The starting design is a nanobody set against a DUF4440 domain-containing protein from Burkholderiaceae. Its CDR3 loop lies along a target helix and a neighbouring strand and loop, CDR2 meets the target's strands, and CDR1 and the framework fill in between. All structures and binding effects described here are model predictions, and none is an experimental finding.

Target: MNAVAERSPALVAPDAQTLSRLRDLDAAMLALPQTEIAIDHLIHGGMYARTAHVPADQLVSGALLHRATVLVISGDVTVFTGTDAVRLTGFHILPGSAGRKQLFRTHTETHMTMVLRSDAQSVDEAEHEFTSEPELLMKSAGSVTITGEKA

Starting design: QVQLVESGGGSVQAGGSLRLSCVASGDNFIFELMGWFRQAPGKEREGVAALLDGSSTKYYADSVKGRFTVSLDNAKNTVYLQMNSLKPEDTALYYCAAIALRYRSKSIWDIFAYWGQGTQVTVSA

Numbering is sequential along each chain, rather than by an antibody scheme. Target residues are marked as such, and all others belong to the binder.

Q: Ser55 hydrogen-bonds to target Asp57, Leu101 rests on target Phe80, Ser107 grazes target Asp84, and Asp110 forms a salt bridge with target Arg21. Do S55E, L101P, S107T and D110E together weaken or strengthen binding?

A: They greatly weaken predicted binding, and the starting design stays. No reliable pose emerges. Glu55 may repel target Asp57, and proline may distort CDR3, but neither is tested alone.

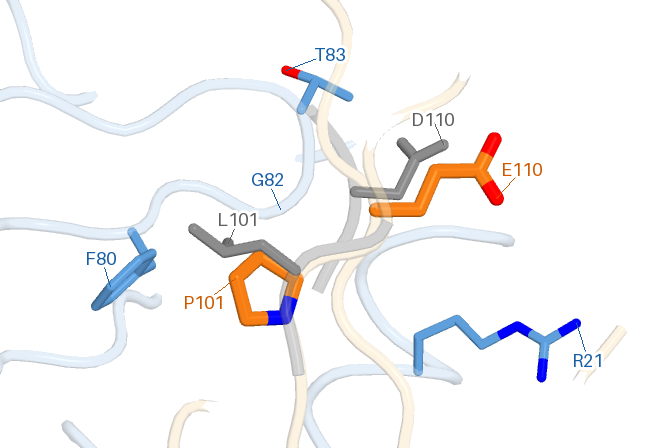
D110E and L101P near target Arg21, Phe80, Gly82 and Thr83, with old side chains gray, new ones orange and target residues blue. Here and below, any dashes link polar atoms that lie close in one sampled model; the text follows the consensus of the predictions, so the two can differ.

Q: Phe112 in CDR3 lies against target Arg21. Does the F112W variant bind more tightly than the starting design?

A: No, predicted binding is essentially unchanged, and Phe112 stays. Tryptophan lies against the same arginine, so the larger ring seems to add nothing.

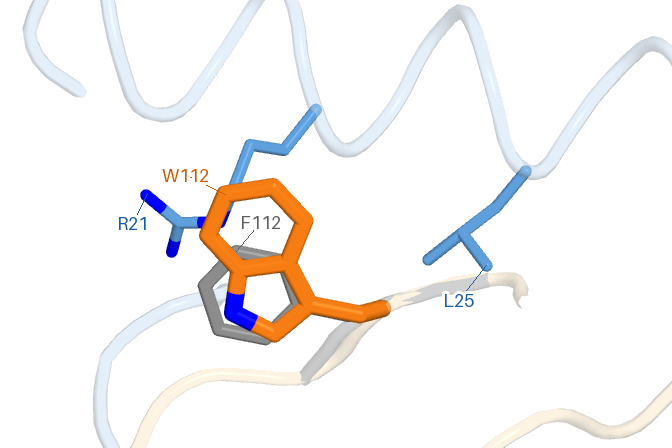
F112W with target Arg21 and Leu25.

Q: Leu52 in CDR2 nestles against target Asp57, Leu59 and Arg105. Judge the L52V variant: does binding drop?

A: Yes, it is predicted to drop, so leucine stays. Valine only brushes target Asp57 and Arg105, while Thr57 loses its hydrogen bond to target Asp57. The shorter side chain probably cannot reach across these strands.

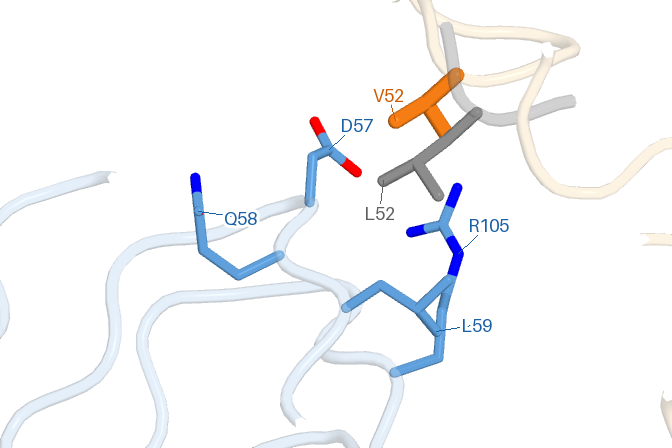
L52V with target Asp57, Gln58, Leu59 and Arg105.

Q: Ala113 in CDR3 touches target Leu25, on the helix. What do you predict A113V does to complex formation?

A: Complex formation is predicted to be favoured, making this the best design so far. Valine keeps target Leu25 and also reaches target Asp24. Its extra methyl groups likely fill space against the helix that alanine leaves open.

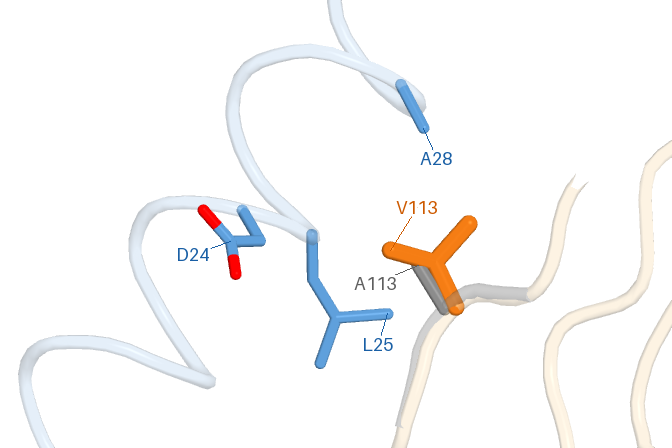
A113V with target Asp24, Leu25 and Ala28.

Q: In CDR3, Ile99 contacts target Leu25, Met29 and Leu59, and Leu101 touches target Phe80. Asp110 pairs with target Arg21, and Val113 meets target Asp24 and Leu25. Do I99L, L101I, D110R and V113I weaken or strengthen binding?

A: They weaken it sharply in the model and are dropped. Ile101 keeps its partner, but Leu99 moves to target Leu103, Arg110 to target Thr83 and Ile113 to target Arg21. Losing the hydrophobic packing on target Leu25 may matter, though the substitutions cannot be separated.

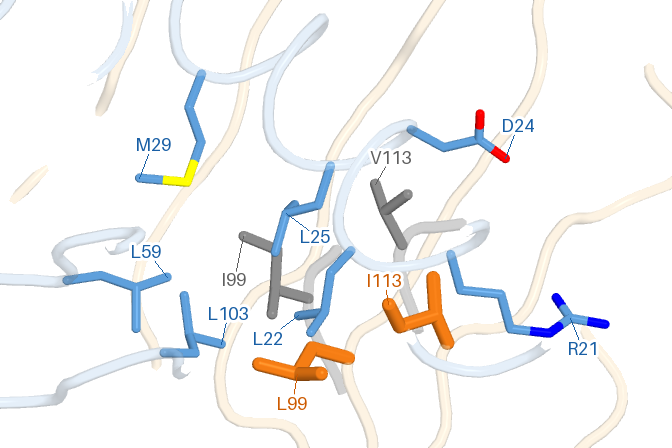
I99L and V113I with target Arg21, Leu22, Asp24, Leu25, Met29, Leu59 and Leu103.

Q: Glu32 in CDR1 touches target Phe80 and forms a salt bridge with target Arg105. Leu52 covers target Asp57, Gln58, Leu59 and Arg105, while Thr57 and Tyr59 hydrogen-bond to that Asp57–Gln58 stretch. With E32Y, L52F, T57V and Y59I, is binding tighter than in the best design so far?

A: No, it is predicted to be far weaker, and the set is discarded. The binder shifts, leaving Phe52 on target Leu59 alone, Val57 without a lasting partner and Ile59 on target Leu32 and Pro33. Tyr32 keeps its neighbours but cannot form the salt bridge. Removing so many polar links at once plausibly unseats the binder.

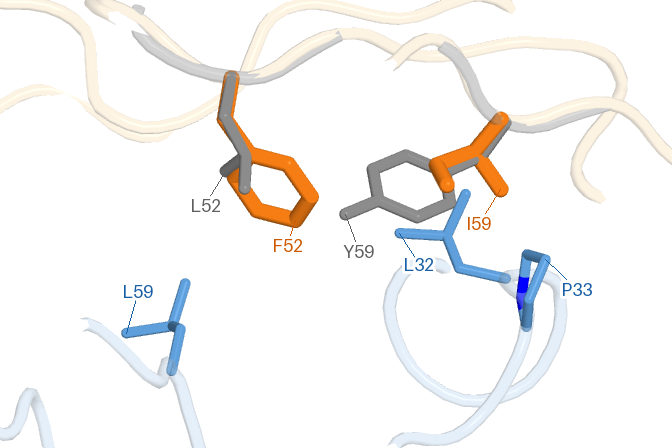
L52F and Y59I with target Leu32, Pro33 and Leu59, the old binder laid onto the new pose.

Q: Leu33 in CDR1 sits on target Leu32 and Leu59. Leu52 lies across the target's strands, Asp53 hydrogen-bonds through its backbone to target Arg105, and Tyr59 bonds to target Asp57 and Gln58. Judge L33V, L52R, D53E and Y59W together: does binding drop?

A: Yes, predicted binding drops, and none is kept. Val33 scarcely reaches target Leu59, Glu53 loses contact, and Trp59 moves to target Leu32 and Pro33. Arg52 bonds to the backbone of target Asp57 but sits close to target Arg105, so charge repulsion may contribute.

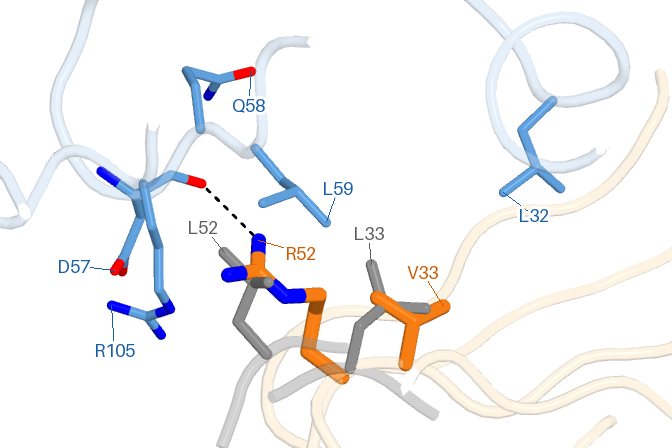
L52R and L33V with target Leu32, Asp57, Gln58, Leu59 and Arg105.

Q: Leu52 and Asp53 both meet target Arg105. Ile111 contacts target Leu25 and Phe80, and its backbone bonds to target Arg21, which Phe112 also touches. How do you expect L52W, D53Y, I111S and F112Y to affect complex formation?

A: It is predicted to be strongly disfavoured, so the set is dropped. The model cannot settle on a pose. Crowding in CDR2 and the loss of Ile111's hydrophobic side chain are both possible causes.

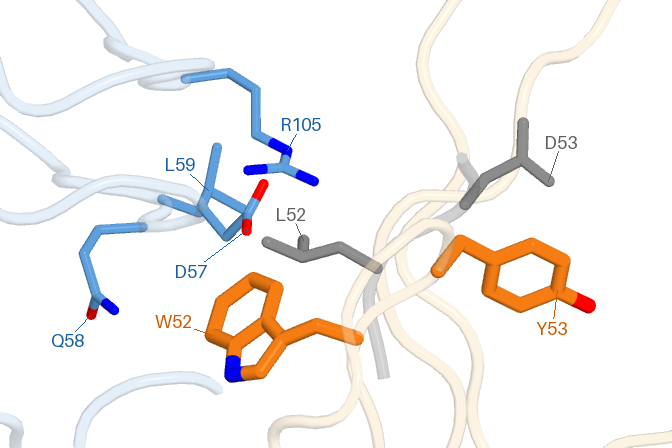
L52W and D53Y with target Asp57, Gln58, Leu59 and Arg105.

Q: Thr57 in CDR2 touches and hydrogen-bonds to target Asp57. Does T57R weaken or strengthen binding?

A: It greatly weakens predicted binding, and threonine stays. Arginine still touches target Asp57 and bonds to its backbone, but no salt bridge appears despite the opposite charges. The contacts do not explain so large a loss.

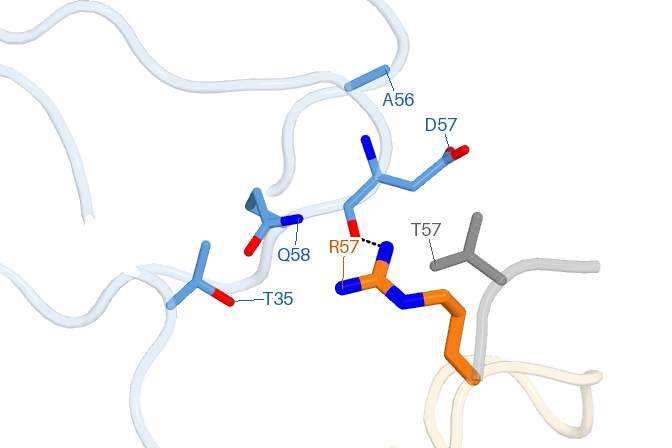
T57R with target Thr35, Ala56, Asp57 and Gln58.

Q: Leu33 rests on target Leu32 and Leu59, Leu52 and Asp53 meet target Arg105, and Phe112 meets target Arg21. With L33Y, L52I, D53R and F112M, is binding tighter than in the best design so far?

A: No, modelled binding is far weaker, and none carries forward. Most contacts survive, but Ile52 no longer touches target Asp57, and Ser55 loses its hydrogen bond to that residue. CDR2 may sit less well, perhaps also because Arg53 brings positive charge near target Arg105.

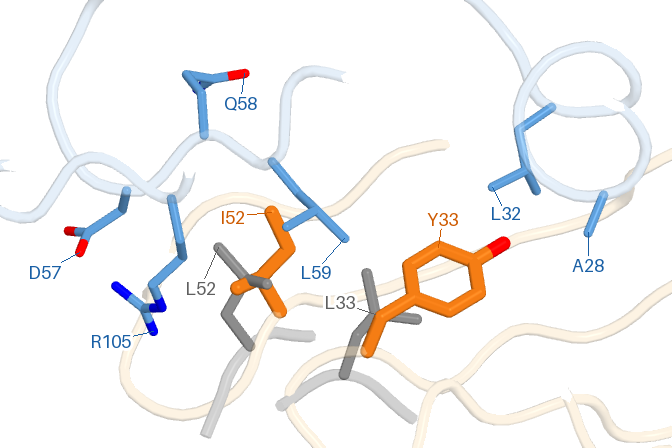
L52I and L33Y with target Ala28, Leu32, Asp57, Gln58, Leu59 and Arg105.

Q: Thr57 still hydrogen-bonds to target Asp57. Judge the T57N variant: does binding drop?

A: No, it holds steady in the prediction, and Thr57 is retained. Asparagine only skims target Ala56 and Asp57. The hydrogen bond therefore seems dispensable, and arginine's trouble here may lie in its size or charge.

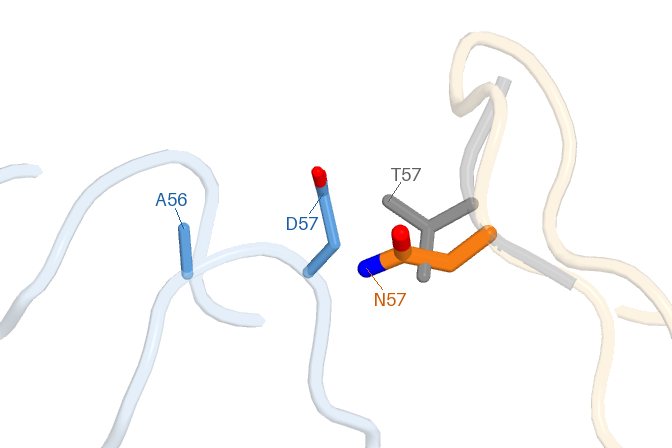
T57N with target Ala56 and Asp57.

Q: In CDR3, Leu101 touches target Phe80, and Trp109 makes backbone hydrogen bonds with target Thr83 and Asp84. Asp110 and Phe112 both engage target Arg21, the former by a salt bridge. What do you predict for complex formation with L101R, W109G, D110Y and F112S?

A: It is predicted to be favoured, and all four enter the best design so far. Arg101 stays on target Phe80, Tyr110 lies against target Arg21 and Thr83, and Gly109 and Ser112 make only glancing contact. Ile111 gains target Leu103 but loses its bond to target Arg21. Glycine may let the loop settle differently, though no single substitution can be credited.

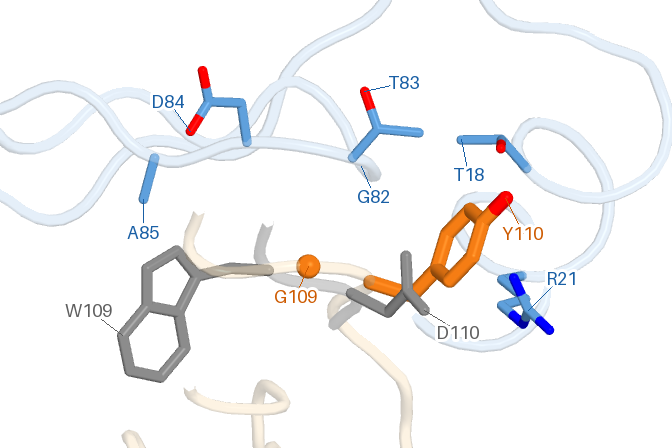
W109G and D110Y with target Thr18, Arg21, Gly82, Thr83, Asp84 and Ala85.

Q: Glu32 pairs with target Arg105, Tyr59 bonds to the backbone of target Asp57, Arg101 touches target Phe80, and Tyr110 spans target Arg21 and Thr83. Do E32Q, Y59K, R101F and Y110L weaken or strengthen binding?

A: Neither, as predicted binding is steady, and they are not kept. Gln32 hydrogen-bonds to target Arg105, and Lys59 to target Thr35 and Gln58. Phe101 spreads over target Phe80, Asp84 and Ala85, while Leu110 keeps only target Arg21. Thr57 loses contact, so gains and losses may cancel.

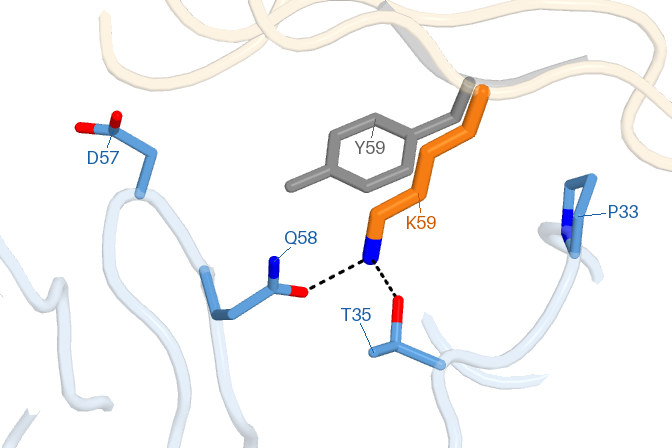
Y59K with target Pro33, Thr35, Asp57 and Gln58.

Q: Ser107 in CDR3 now has no lasting contact with the target. Does the S107H variant bind more tightly than the best design so far?

A: No, computed binding is about the same, and serine stays. Histidine finds no partner either, which suggests this side chain lies outside the interface.

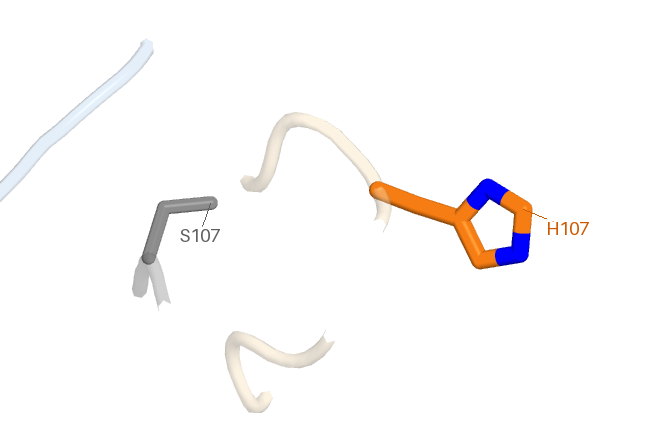
S107H, with the old binder laid onto the new pose and no target residue close enough to draw.

Q: Tyr110 lies against target Arg21 and Thr83. Judge the Y110N variant: does binding drop?

A: No, it is predicted to hold steady, and tyrosine is retained. Asparagine touches target Arg21 but not Thr83. The ring thus seems unnecessary, and is unlikely to explain the earlier gain by itself.

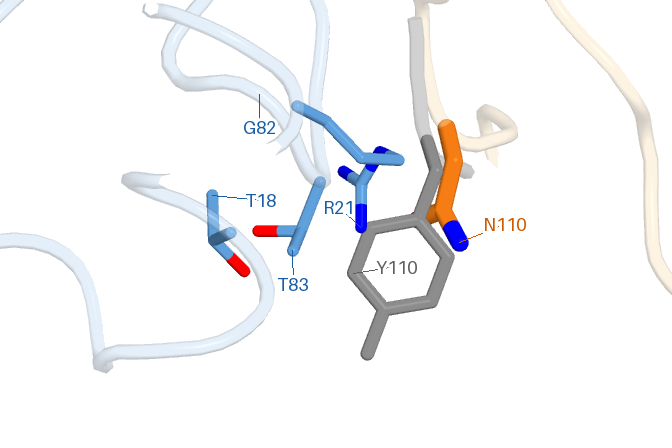
Y110N with target Thr18, Arg21, Gly82 and Thr83.

Q: Asp53 bonds to target Arg105, Tyr59 bonds to target Asp57, Ile99 contacts target Leu25, Met29 and Leu59, and Ser107 has no partner. How do you expect D53S, Y59T, I99V and S107R to affect complex formation?

A: It is predicted to be essentially unaffected, so the best design so far stands. Ser53 keeps the bond, which comes from the backbone. Thr59 touches target Pro33, and Arg107 stays unengaged. Val99 gives up target Met29 but holds target Leu25 and Leu59, which may be enough.

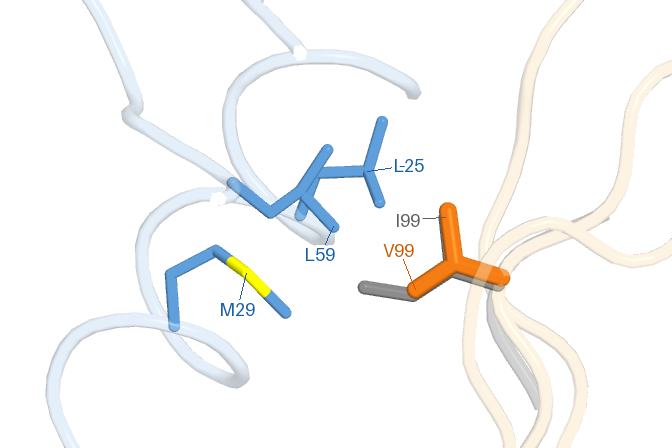
I99V with target Leu25, Met29 and Leu59.

Q: Ile30 and Met34 in CDR1, like Ser107 and Ile108 in CDR3, have no persistent contact with the target. Do I30K, M34V, S107V and I108F weaken or strengthen binding?

A: They strengthen predicted binding, and all are kept. Lys30, Val34 and Val107 remain unengaged, while Phe108 lies across target Phe80, Thr83, Asp84 and Ala85. Ile111 gives up its contacts with target Leu25 and Gly82. The new aromatic packing is a plausible source of the gain, but it is not tested alone.

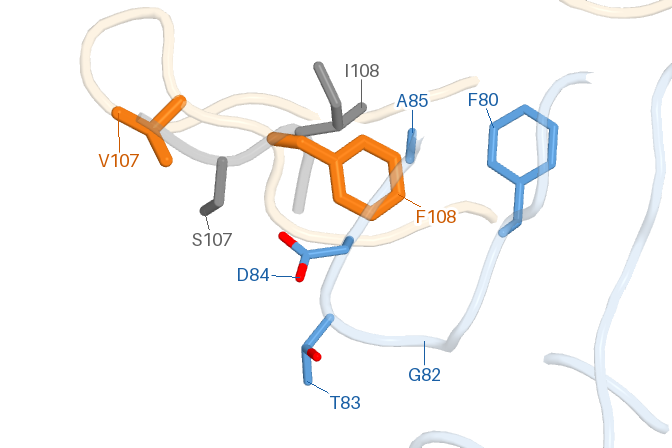
I108F and S107V with target Phe80, Gly82, Thr83, Asp84 and Ala85.

This design is the best overall, with a confidently modelled interface and far better predicted binding than the start. It carries I30K, M34V, L101R, S107V, I108F, W109G, D110Y, F112S and A113V.

Final design: QVQLVESGGGSVQAGGSLRLSCVASGDNFKFELVGWFRQAPGKEREGVAALLDGSSTKYYADSVKGRFTVSLDNAKNTVYLQMNSLKPEDTALYYCAAIARRYRSKVFGYISVYWGQGTQVTVSA

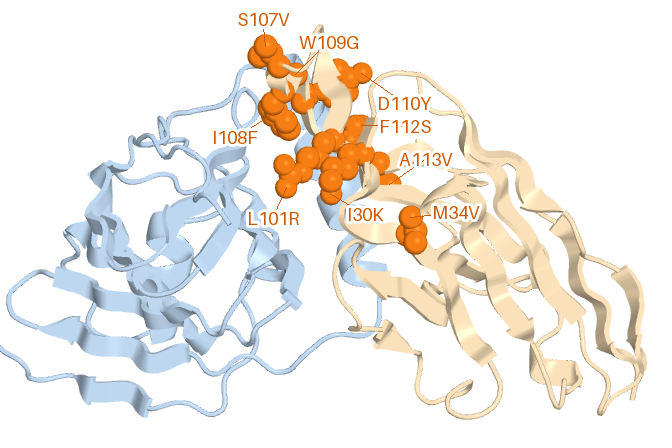
The whole final complex, with the target pale blue, the binder pale orange and side chains that differ from the start as orange spheres.

The predictions favour hydrophobic cover on two parts of this target. On the helix around target Leu25, they favour a compact, branched side chain at binder position 99 and valine at 113, the only gain traced to a single substitution. Around target Phe80, the best design places Arg101, Ile111 and the ring of Phe108. Between these regions and CDR2, Leu33 covers target Leu32 and Leu59, while framework Phe37, Gly47 and Trp115 hold the stretch from target Ala28 to Leu32.

Near target Asp57 and Arg105, the predictions favour leucine at 52, a small polar residue at 57, and polar partners such as Ser55 and Glu32. Positions 107, 110 and 112 appear tolerant, and a salt bridge to target Arg21 seems optional. The clearest things to avoid are valine at 52 and arginine at 57. Bulky or positive side chains at 52 and 53 also accompany predicted losses, though only in combination with other substitutions.